Mutating a minibinder against a bacterial LacI-family regulator

The target is a bacterial transcriptional regulator of the LacI family. Its binding site consists of an exposed β-strand, a neighbouring helix and the loops around them.

Target sequence: MRATIRQIAQEAGVSHVTVSHVLRGVDSRTSAETRARVMETAQRLNYIPVKPPTAQNYHVETRVVTLVPEHHDVRYEELDLFTYQGVIEGARRHGYSVLTMVRGEEIPSNGRESLPFLDRSSDGFIFTVSLQEHWASVLDALAHNKVPSVVCYNRNVPQGVAWVDVDNGTAMCQAVEHLVKRGHTRIAYVAGPIDNFNANERRREWSAAMQEQGLDAGEEVIVQGVPDECASNNQAIASVTQMDVTAAVCFNDVLALALWDIAEAQGMSVPHDLSIIGMDNRMAAEERGLSSITHSFIEVGRLAMDAWVELKNGADAAACSKLASVKLVSRESVRSLNSWEPEIHSKPISIPNPLRPFGLDRDLKSEKNHEKSLSTAL

Starting binder, 64 residues: MIDDDDFDIEERIDPNGDILFIVNPRRDDPYTPFQVKFIDGTPSPLGKRRLRLLIRVIKRVFKL

The predicted pose of the binder on its target:
């Protein structure tokens, strides 16, 4: 049930006209104390303005889901592209239209940040990436108002919000098992940033996968950012080449390919001196011959729409939350240390690579934007 | 104004001042039009890049 201007006026102890003027931002003779009280009351009651709808919009168009993209720079375009594709395909299959809501640079912290999400322009929301504080208040408001909402790539969501993410446990199990079957026992891990949910979960799941194989998970480095942007990131990656290891599992393909370049610059040969496994199965991984764990960004998008429909139909959010499947794609970056050739489980290169854009490179590559990249690194 | 050979893109301003793009196929097509809404008024360069990305997605989904 949406709050009304009458309810706000009653609880704030002012007239309906005063509430209307304060909420519209029309500066009046209202004191700062009264303005703050009205704003606090409206926020606490989750008020959104009731606009006179065109009769056709409210009475005809009720099957809309809002997609809220959050992407940072061109390096993460493949994730955005295929996740959006999955959502749109899922919406089509379920008979929904998609409204895409694009936010500006910064979300204000003035108590109005959730209002654009509560205007009933759609039946609910799918967020492809959720960042910390400003999304937390938006998600809390959506959950409180029982607006069906699903978040991709982050499980740290309020009660009543569903999530869809990649199966990091299976991914790390597959990577470690693949190396162990090929005789590797001294394996390093190149971890991602400590403030990234998936980086933390992959690091934990890598440690668990090593323990499951009876191996020591002590050889790891943490890379806080993008390899080329900071010498300390490159130095962290380079330290792997000084470890007594035969293989490395990397948080993602970006780190894996950086490790490959650094190893070669130091006179090492991949896979001969160091085997390397990445994640995301990006086009650069395929081009270089990097073994990588694929997860279907399209599948994440499809599952998000399925979860959203289940949630909209009254299912519990925890029951709607889903993990997308993963698969190791074996390539040339891993050697066998065994005298007996291990079983080859690689699939042909024709396996769909959700990170392989076709025809996306012209306009998107020309923009050089700095953003916090940590939330979309998988 | 974003131009595209396969889509008729209509720009509107809604009552809140948000910019709404309604993307219609230029040919008859079995899918419904989709919409892109920009919050905070004028689309930024990043927002326009996101619209172009979404158009490429739709082309891929419908094999255009």
């Amino acid at each position: 049930m949406r709050a009304t201007i009458r309810q706000i006026a009653q609880e704030a102890g002012v007239s309906h006209v005063t509430v209307s003027h304060v909420l519209r931002g029309v500066d009046s003779r209202t004191s700062a104390e009264t303005r703050a009280r009205v704003m606090e009351t409206a926020q606490r009651l989750n008020y959104i303005p009731v606009k006179p709808p065109t009769a056709q919009n409210y009475h005809v168009e009720t099957r809309v889901v809002t997609l809220v993209p959050e992407h940072h720079d061109v390096r993460y375009e493949e994730l955005d592209l295929f996740t959006y594709q999955g959502v749109i395909e899922g919406a089509r299959r379920h008979g929904y239209s998609v409204l895409t809501m694009v936010r500006g640079e910064e979300i204000p912290s003035n108590g109005r940040e959730s209002l654009p999400f509560l205007d009933r322009s759609s039946d609910g929301f799918i967020f492809t990436v959720s960042l910390q504080e400003h999304w937390a208040s938006v998600l809390d408001a959506l959950a409180h108002n029982k607006v069906p909402s699903v978040v991709c790539y982050n499980r740290n969501v309020p009660q009543g919000v569903a999530w869809v993410d990649v199966d990091n446990g299976t991914a790390m199990c597959q990577a470690v098992e693949h190396l162990v079957k090929r005789g590797h026992t001294r394996i390093a891990y190149v971890a991602g940033p400590i403030d990234n949910f998936n980086a933390n979960e992959r690091r934990r799941e890598w440690s668990a996968a090593m323990q499951e194989q009876g191996l020591d998970a002590g050889e790891e480095v943490i890379v806080q950012g993008v390899p080329d942007e900071c010498a300390s990131n490159n130095q962290a990656i380079a330290s792997v080449t000084q470890m007594d290891v035969t293989a490395a599992v990397c948080f993602n393909d970006v780190l894996a390919l950086a490790l490959w370049d650094i190893a070669e610059a130091q006179g090492m040969s991949v896979p001969h001196d160091l085997s390397i496994i990445g994640m995301d199965n990006r086009m650069a991984a395929e081009e270089r011959g990097l073994s990588s764990i694929t997860h279907s960004f399209i599948e994440v998008g499809r599952l998000a729409m399925d979860a959203w429909v289940e949630l909209k139909n009254g299912a519990d959010a925890a029951a709607c939350s889903k993990l997308a499947s993963v698969k190791l794609v074996s390539r040339e970056s891993v050697r066998s240390l065994n005298s007996w050739e291990p079983e080859i489980h690689s699939k042909p290169i024709s396996i769909p690579n959700p990170l392989r854009p076709f025809g996306l490179d012209r306009d998107l590559k020309s923009e050089k934007n700095h953003e916090k990249s940590l939330s979309t690194a998988l | 104004m974003i131009d595209d050979d396969d889509f008729d893109i209509e720009e509107r301003i809604d009552p809140n001042g948000d910019i709404l793009f309604i993307v219609n196929p230029r040919r008859d097509d079995p899918y419904t039009p989709f919409q892109v809404k920009f919050i905070d008024g004028t689309p930024s360069p990043l927002g326009k890049r996101r619209l172009r990305l979404l158009i490429r997605v739709i082309k891929r989904v419908f094999k255009l």

The binder's third strand pairs with the target strand around V98 to V102, while its helix lies along the target's L81, Y84, Q85 and I88. Each trial mutates the parent sequence, meaning the best design so far, and is compared with it. All structures and outcomes here come from computation, and none has been checked by experiment.

Trial 1 combines N16Q and F38T. The binder's loop residue N16 only grazes the target's D119, while F38, on the pairing strand, packs against the target's V102. Predicted affinity is lower, and the parent sequence stays. The mutant has no reliably modelled pose. Losing the aromatic ring over V102 is a plausible cause, but the two mutations cannot be judged separately.

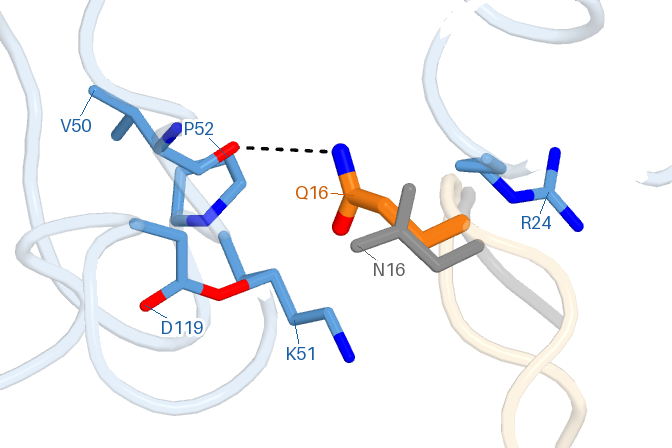
Close-up of N16Q, with the old side chain in gray, the new one in orange and target residues, including R24, K51 and D119, in blue. Dashes in these pictures mark polar contacts in a single prediction; the text counts only contacts that most of the models share.

Trial 2 tests R52H, at a position in the binder's helix with no steady target contact. Predicted affinity is about the same, so the mutation is left behind. Although the pose shifts and the binder's D40 gains contact with the target's G104, histidine finds no lasting partner either.

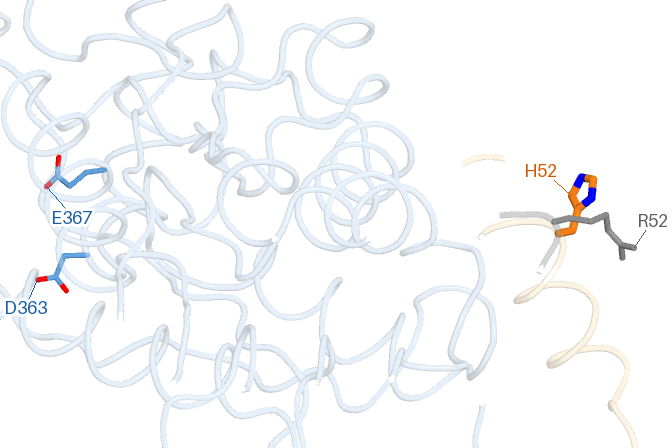
Close-up of R52H with target residues D363 and E367.

Trial 3 makes V57A where the binder's helix meets L81, Y84 and Q85 of the target helix. Predicted affinity is higher, and this becomes the parent sequence. Alanine keeps Y84 and Q85 but gives up L81. The pose shifts, bringing the binder's L46, R49 and R56 against the target's H72, V74 and L81, respectively. A smaller side chain probably lets the helices settle together better.

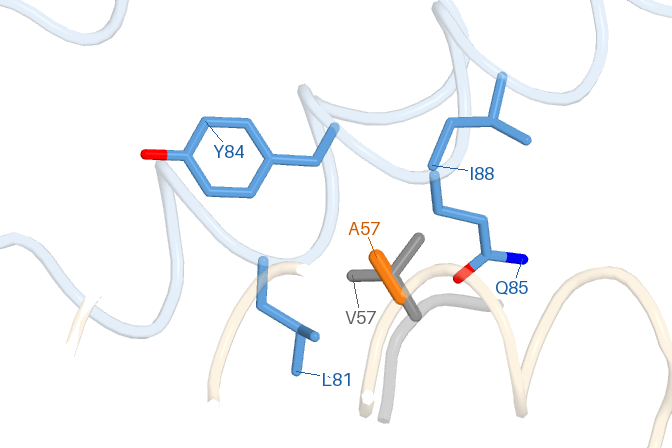
Close-up of V57A with target residues L81, Y84, Q85 and I88.

Trial 4 introduces G17V in the binder's second strand, where glycine just brushes the target's S20. The mutant has lower predicted affinity and is dropped. The pose moves, and valine makes no steady target contact. Glycine allows backbone shapes that other residues resist, so the cost may lie in the binder's own fold.

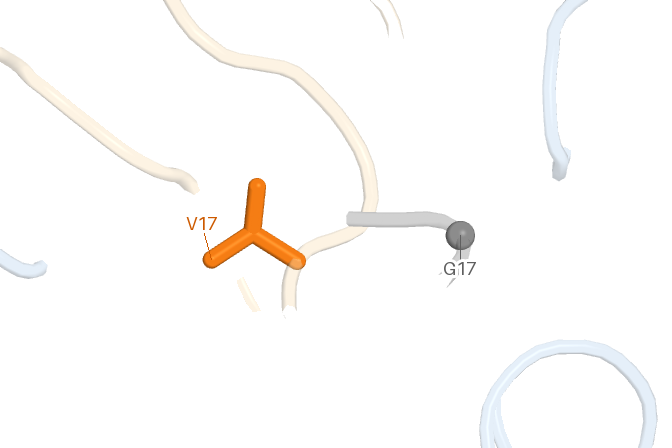
Close-up of G17V, with the old binder overlaid on the new pose and no target residue near enough to draw.

In trial 5 the mutation is R50I. This arginine in the binder's helix lies against the target's P69, H71 and H72 and hydrogen-bonds to the H71 backbone. Predicted affinity is much higher, and R50I joins the parent sequence. Isoleucine packs on P69, H71 and V102, a largely nonpolar patch that likely suits a compact hydrocarbon better than a long, charged chain. The binder's F34 and L54 also gain packing on the target's V98 and Y84, while its R49 trades a salt bridge with E77 for a hydrogen bond to the H72 backbone.

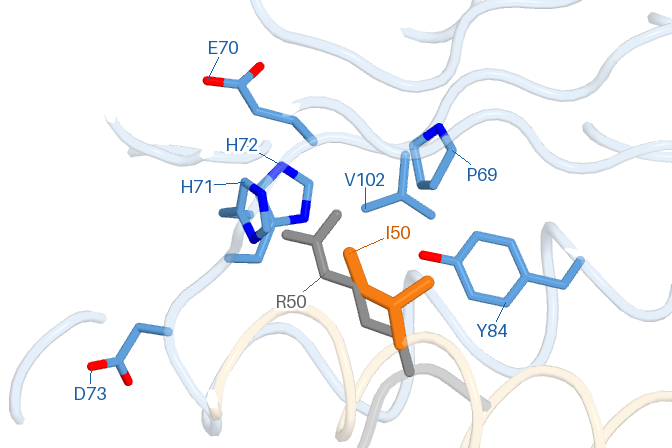
Close-up of R50I with target residues including P69, H71, H72 and V102.

Trial 6 applies I50Y to the isoleucine now resting on the target's P69, H71 and V102. Predicted affinity comes out lower, so isoleucine stays. Tyrosine keeps those partners, reaches Y84 and hydrogen-bonds to the H71 backbone. However, the binder's F34 and L54 lose their packing on V98 and Y84, and its D40 loses a hydrogen bond to the G104 backbone. The bulky ring seems to make its own contacts at the expense of others.

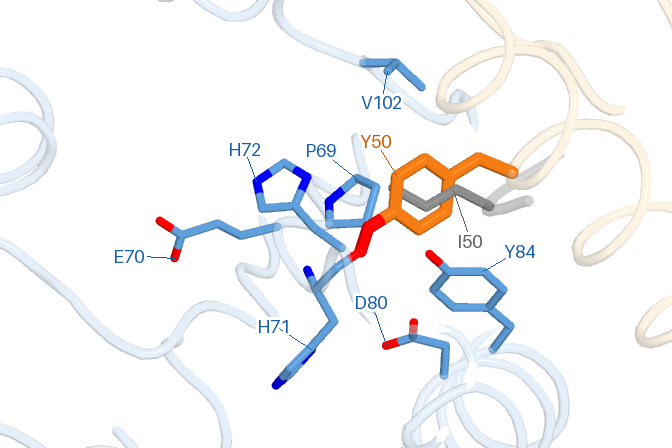
Close-up of I50Y with target residues including P69, H71, Y84 and V102.

Trial 7 tries G17S at the second-strand glycine, which has no steady target contact in the current parent sequence. The result is lower predicted affinity, and glycine is kept. Serine gains no stable partner, so contacts do not explain the loss. With valine also disfavored, the fold may prefer no side chain here.

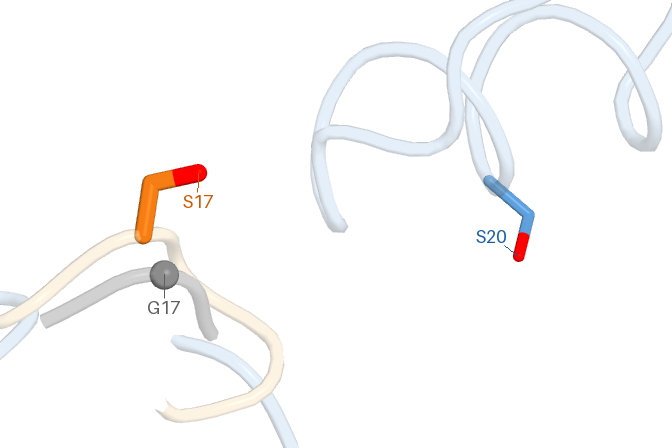
Close-up of G17S with target residue S20.

Trial 8 places T32Q in a binder loop, where threonine lightly touches the target's S97. Predicted affinity is essentially unchanged, and the parent sequence stands. Glutamine makes the same faint contact, suggesting a tolerant position at the rim.

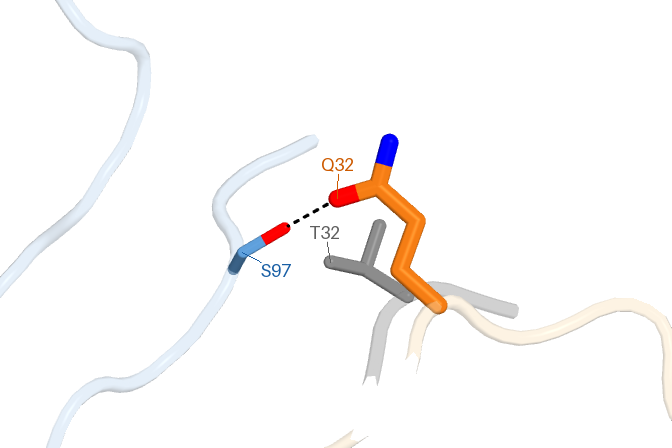
Close-up of T32Q with target residue S97.

Trial 9 examines V61N, replacing a helix valine that packs on the target's Q85, I88 and E89. There is little change in predicted affinity, and valine remains. Asparagine still packs on I88 and E89 and hydrogen-bonds to the backbone of Q85 and E89, while its own backbone bonds to R92. The binder's F34 loses contact with V98, so polar gains may be offset by lost packing.

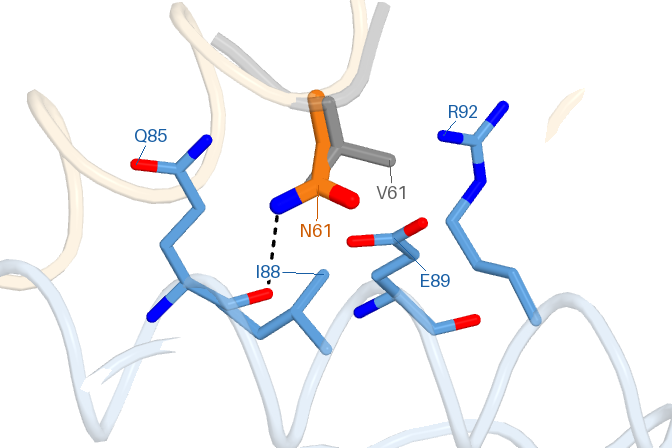
Close-up of V61N with target residues Q85, I88, E89 and R92.

Trial 10 pairs L54I and I58L in the binder's helix. L54 packs on the target's Y84 and T100, and I58 is only just in reach of I88. Together they give higher predicted affinity, and both enter the parent sequence. I54 keeps the same partners, L58 packs on I88, and the binder's Y31 and V61 gain contact with the target's R92. Moving the side-chain branches probably improves the nonpolar fit, though neither mutation can be credited alone.

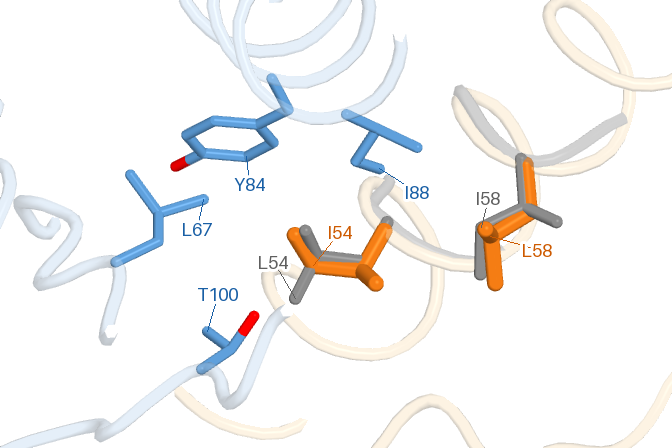
Close-up of L54I and I58L with target residues L67, Y84, I88 and T100.

Trial 11 makes L46A, shortening a helix residue that rests on the target's H71 and E105. Predicted affinity holds roughly level, and the mutation is not carried forward. Alanine touches both residues too, so the rest of the leucine apparently adds little.

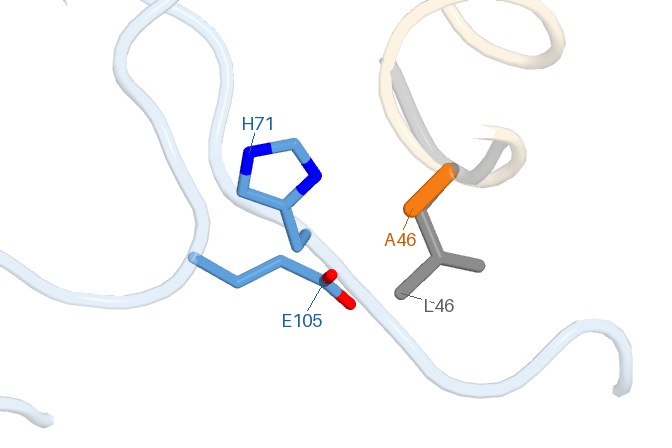
Close-up of L46A with target residues H71 and E105, the old binder overlaid on the new pose.

Trial 12 turns to Q35E on the pairing strand, where the binder's backbone hydrogen-bonds to that of the target's T100. With predicted affinity about the same, glutamine stays. The pose shifts but the bond survives, as one might expect of a contact that does not use the side chain.

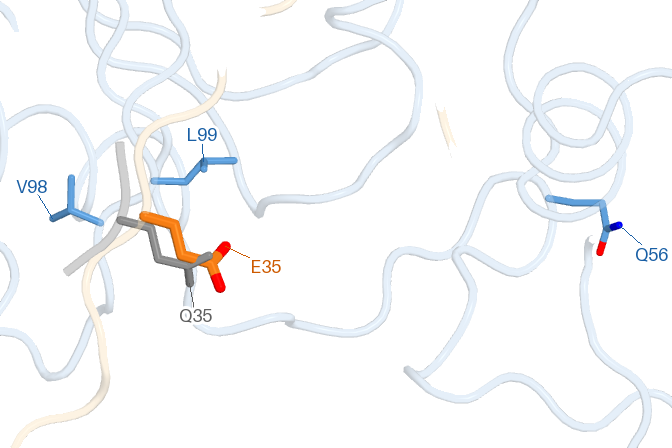
Close-up of Q35E with target residues Q56, V98 and L99.

Trial 13 tests F38Q, replacing the strand phenylalanine that covers the target's V102. Predicted affinity is far lower, and the parent sequence is retained. Glutamine only skims V102, R103 and G104. In the shifted pose, the binder's T32 bonds to S97 and its L46 moves from E105 to V102, but its D40 loses hold of G104. A flexible amide is probably a poor substitute for a broad nonpolar ring, which is also consistent with the earlier double mutant containing F38T.

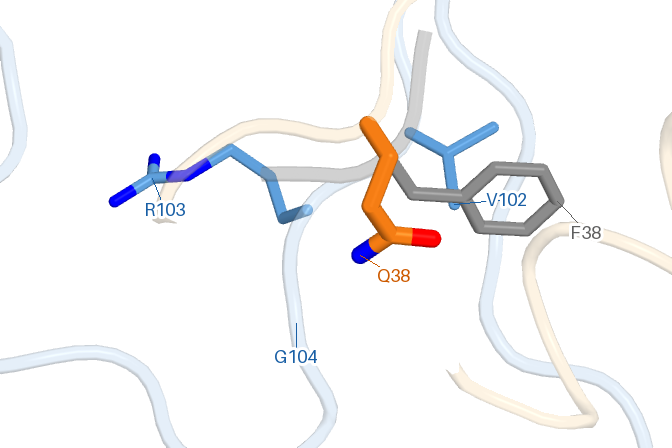
Close-up of F38Q with target residues V102, R103 and G104.

Trial 14 introduces Y31F, removing the hydroxyl from a binder loop residue that packs on the target's R92 and G95. Predicted affinity hardly moves, so tyrosine is kept. Phenylalanine preserves that packing and adds a hydrogen bond from its backbone to S97. The hydroxyl appears dispensable.

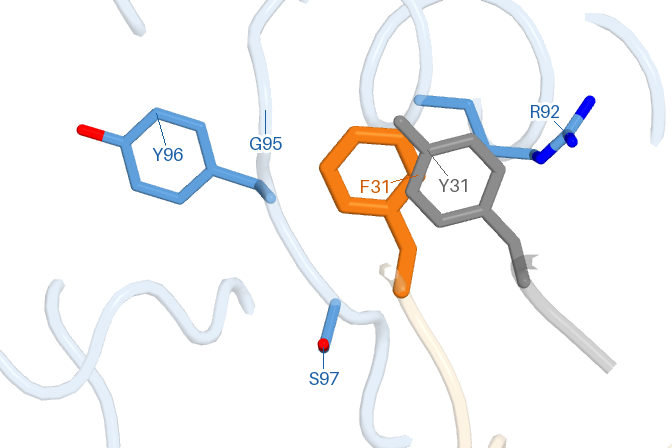
Close-up of Y31F with target residues R92, G95, Y96 and S97.

Trial 15 applies A57N to the helix alanine facing the target's Y84 and Q85. The mutant's predicted affinity is much lower, and alanine stays. Asparagine packs on L81, Y84 and Q85 and hydrogen-bonds to the L81 backbone, but the binder's L53 loses Y84 and its D40 loses G104. As with valine, extra bulk likely disturbs the seating of the helix, and confining a polar amide here may add to the cost.

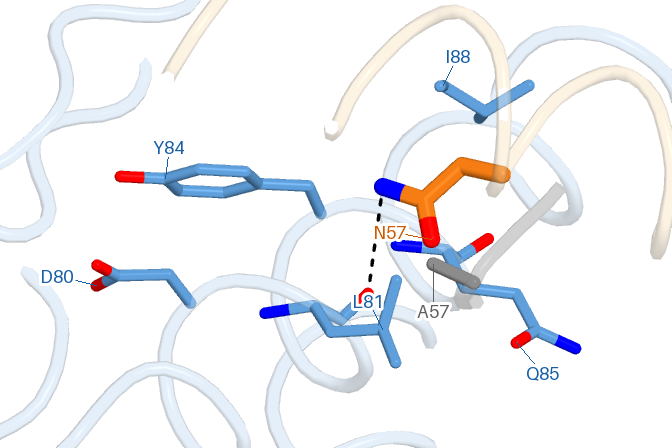
Close-up of A57N with target residues including L81, Y84 and Q85.

The best design carries R50I, L54I, A57 from the V57A mutation, and I58L. Its interface is confidently modelled, and its predicted affinity is much higher than that of the starting binder.

Final sequence: MIDDDDFDIEERIDPNGDILFIVNPRRDDPYTPFQVKFIDGTPSPLGKRILRLIIRALKRVFKL

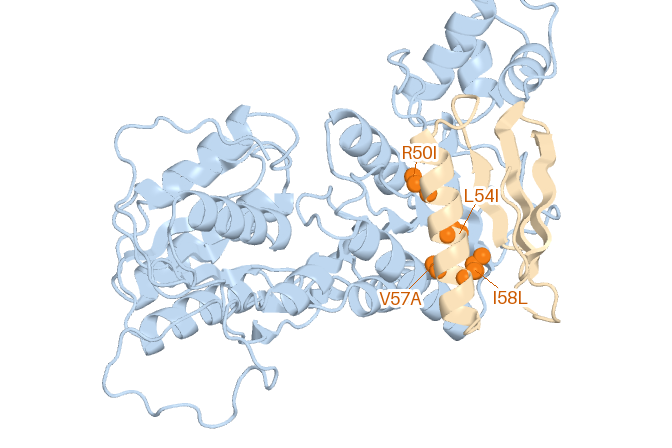
The final complex, with the target in pale blue, the binder in pale orange and side chains that differ from the start as orange spheres.

Against this target, the predictions favor a paired strand beside a closely fitted helix. Binder residues 35, 37 and 39 make backbone hydrogen bonds with the target's T100 and V102, and phenylalanine is preferred at 38, over V102. The helix does best with compact, nonpolar isoleucine at 50, against P69, H71 and V102, and small alanine at 57, against Y84 and Q85. I54 and L58 are favored as a pair over Y84, T100 and I88. Modelled salt bridges from the binder's D29, D40 and R56 to the target's R92, R103 and E77 surround this core, although no trial mutates them.

Binder positions 31, 32, 35, 46, 52 and 61 tolerate the substitutions tried. The predictions argue against polar replacements for F38, arginine or tyrosine at 50, side chains larger than alanine at 57, and replacing G17. They also caution against accepting a new hydrogen bond that costs packing elsewhere.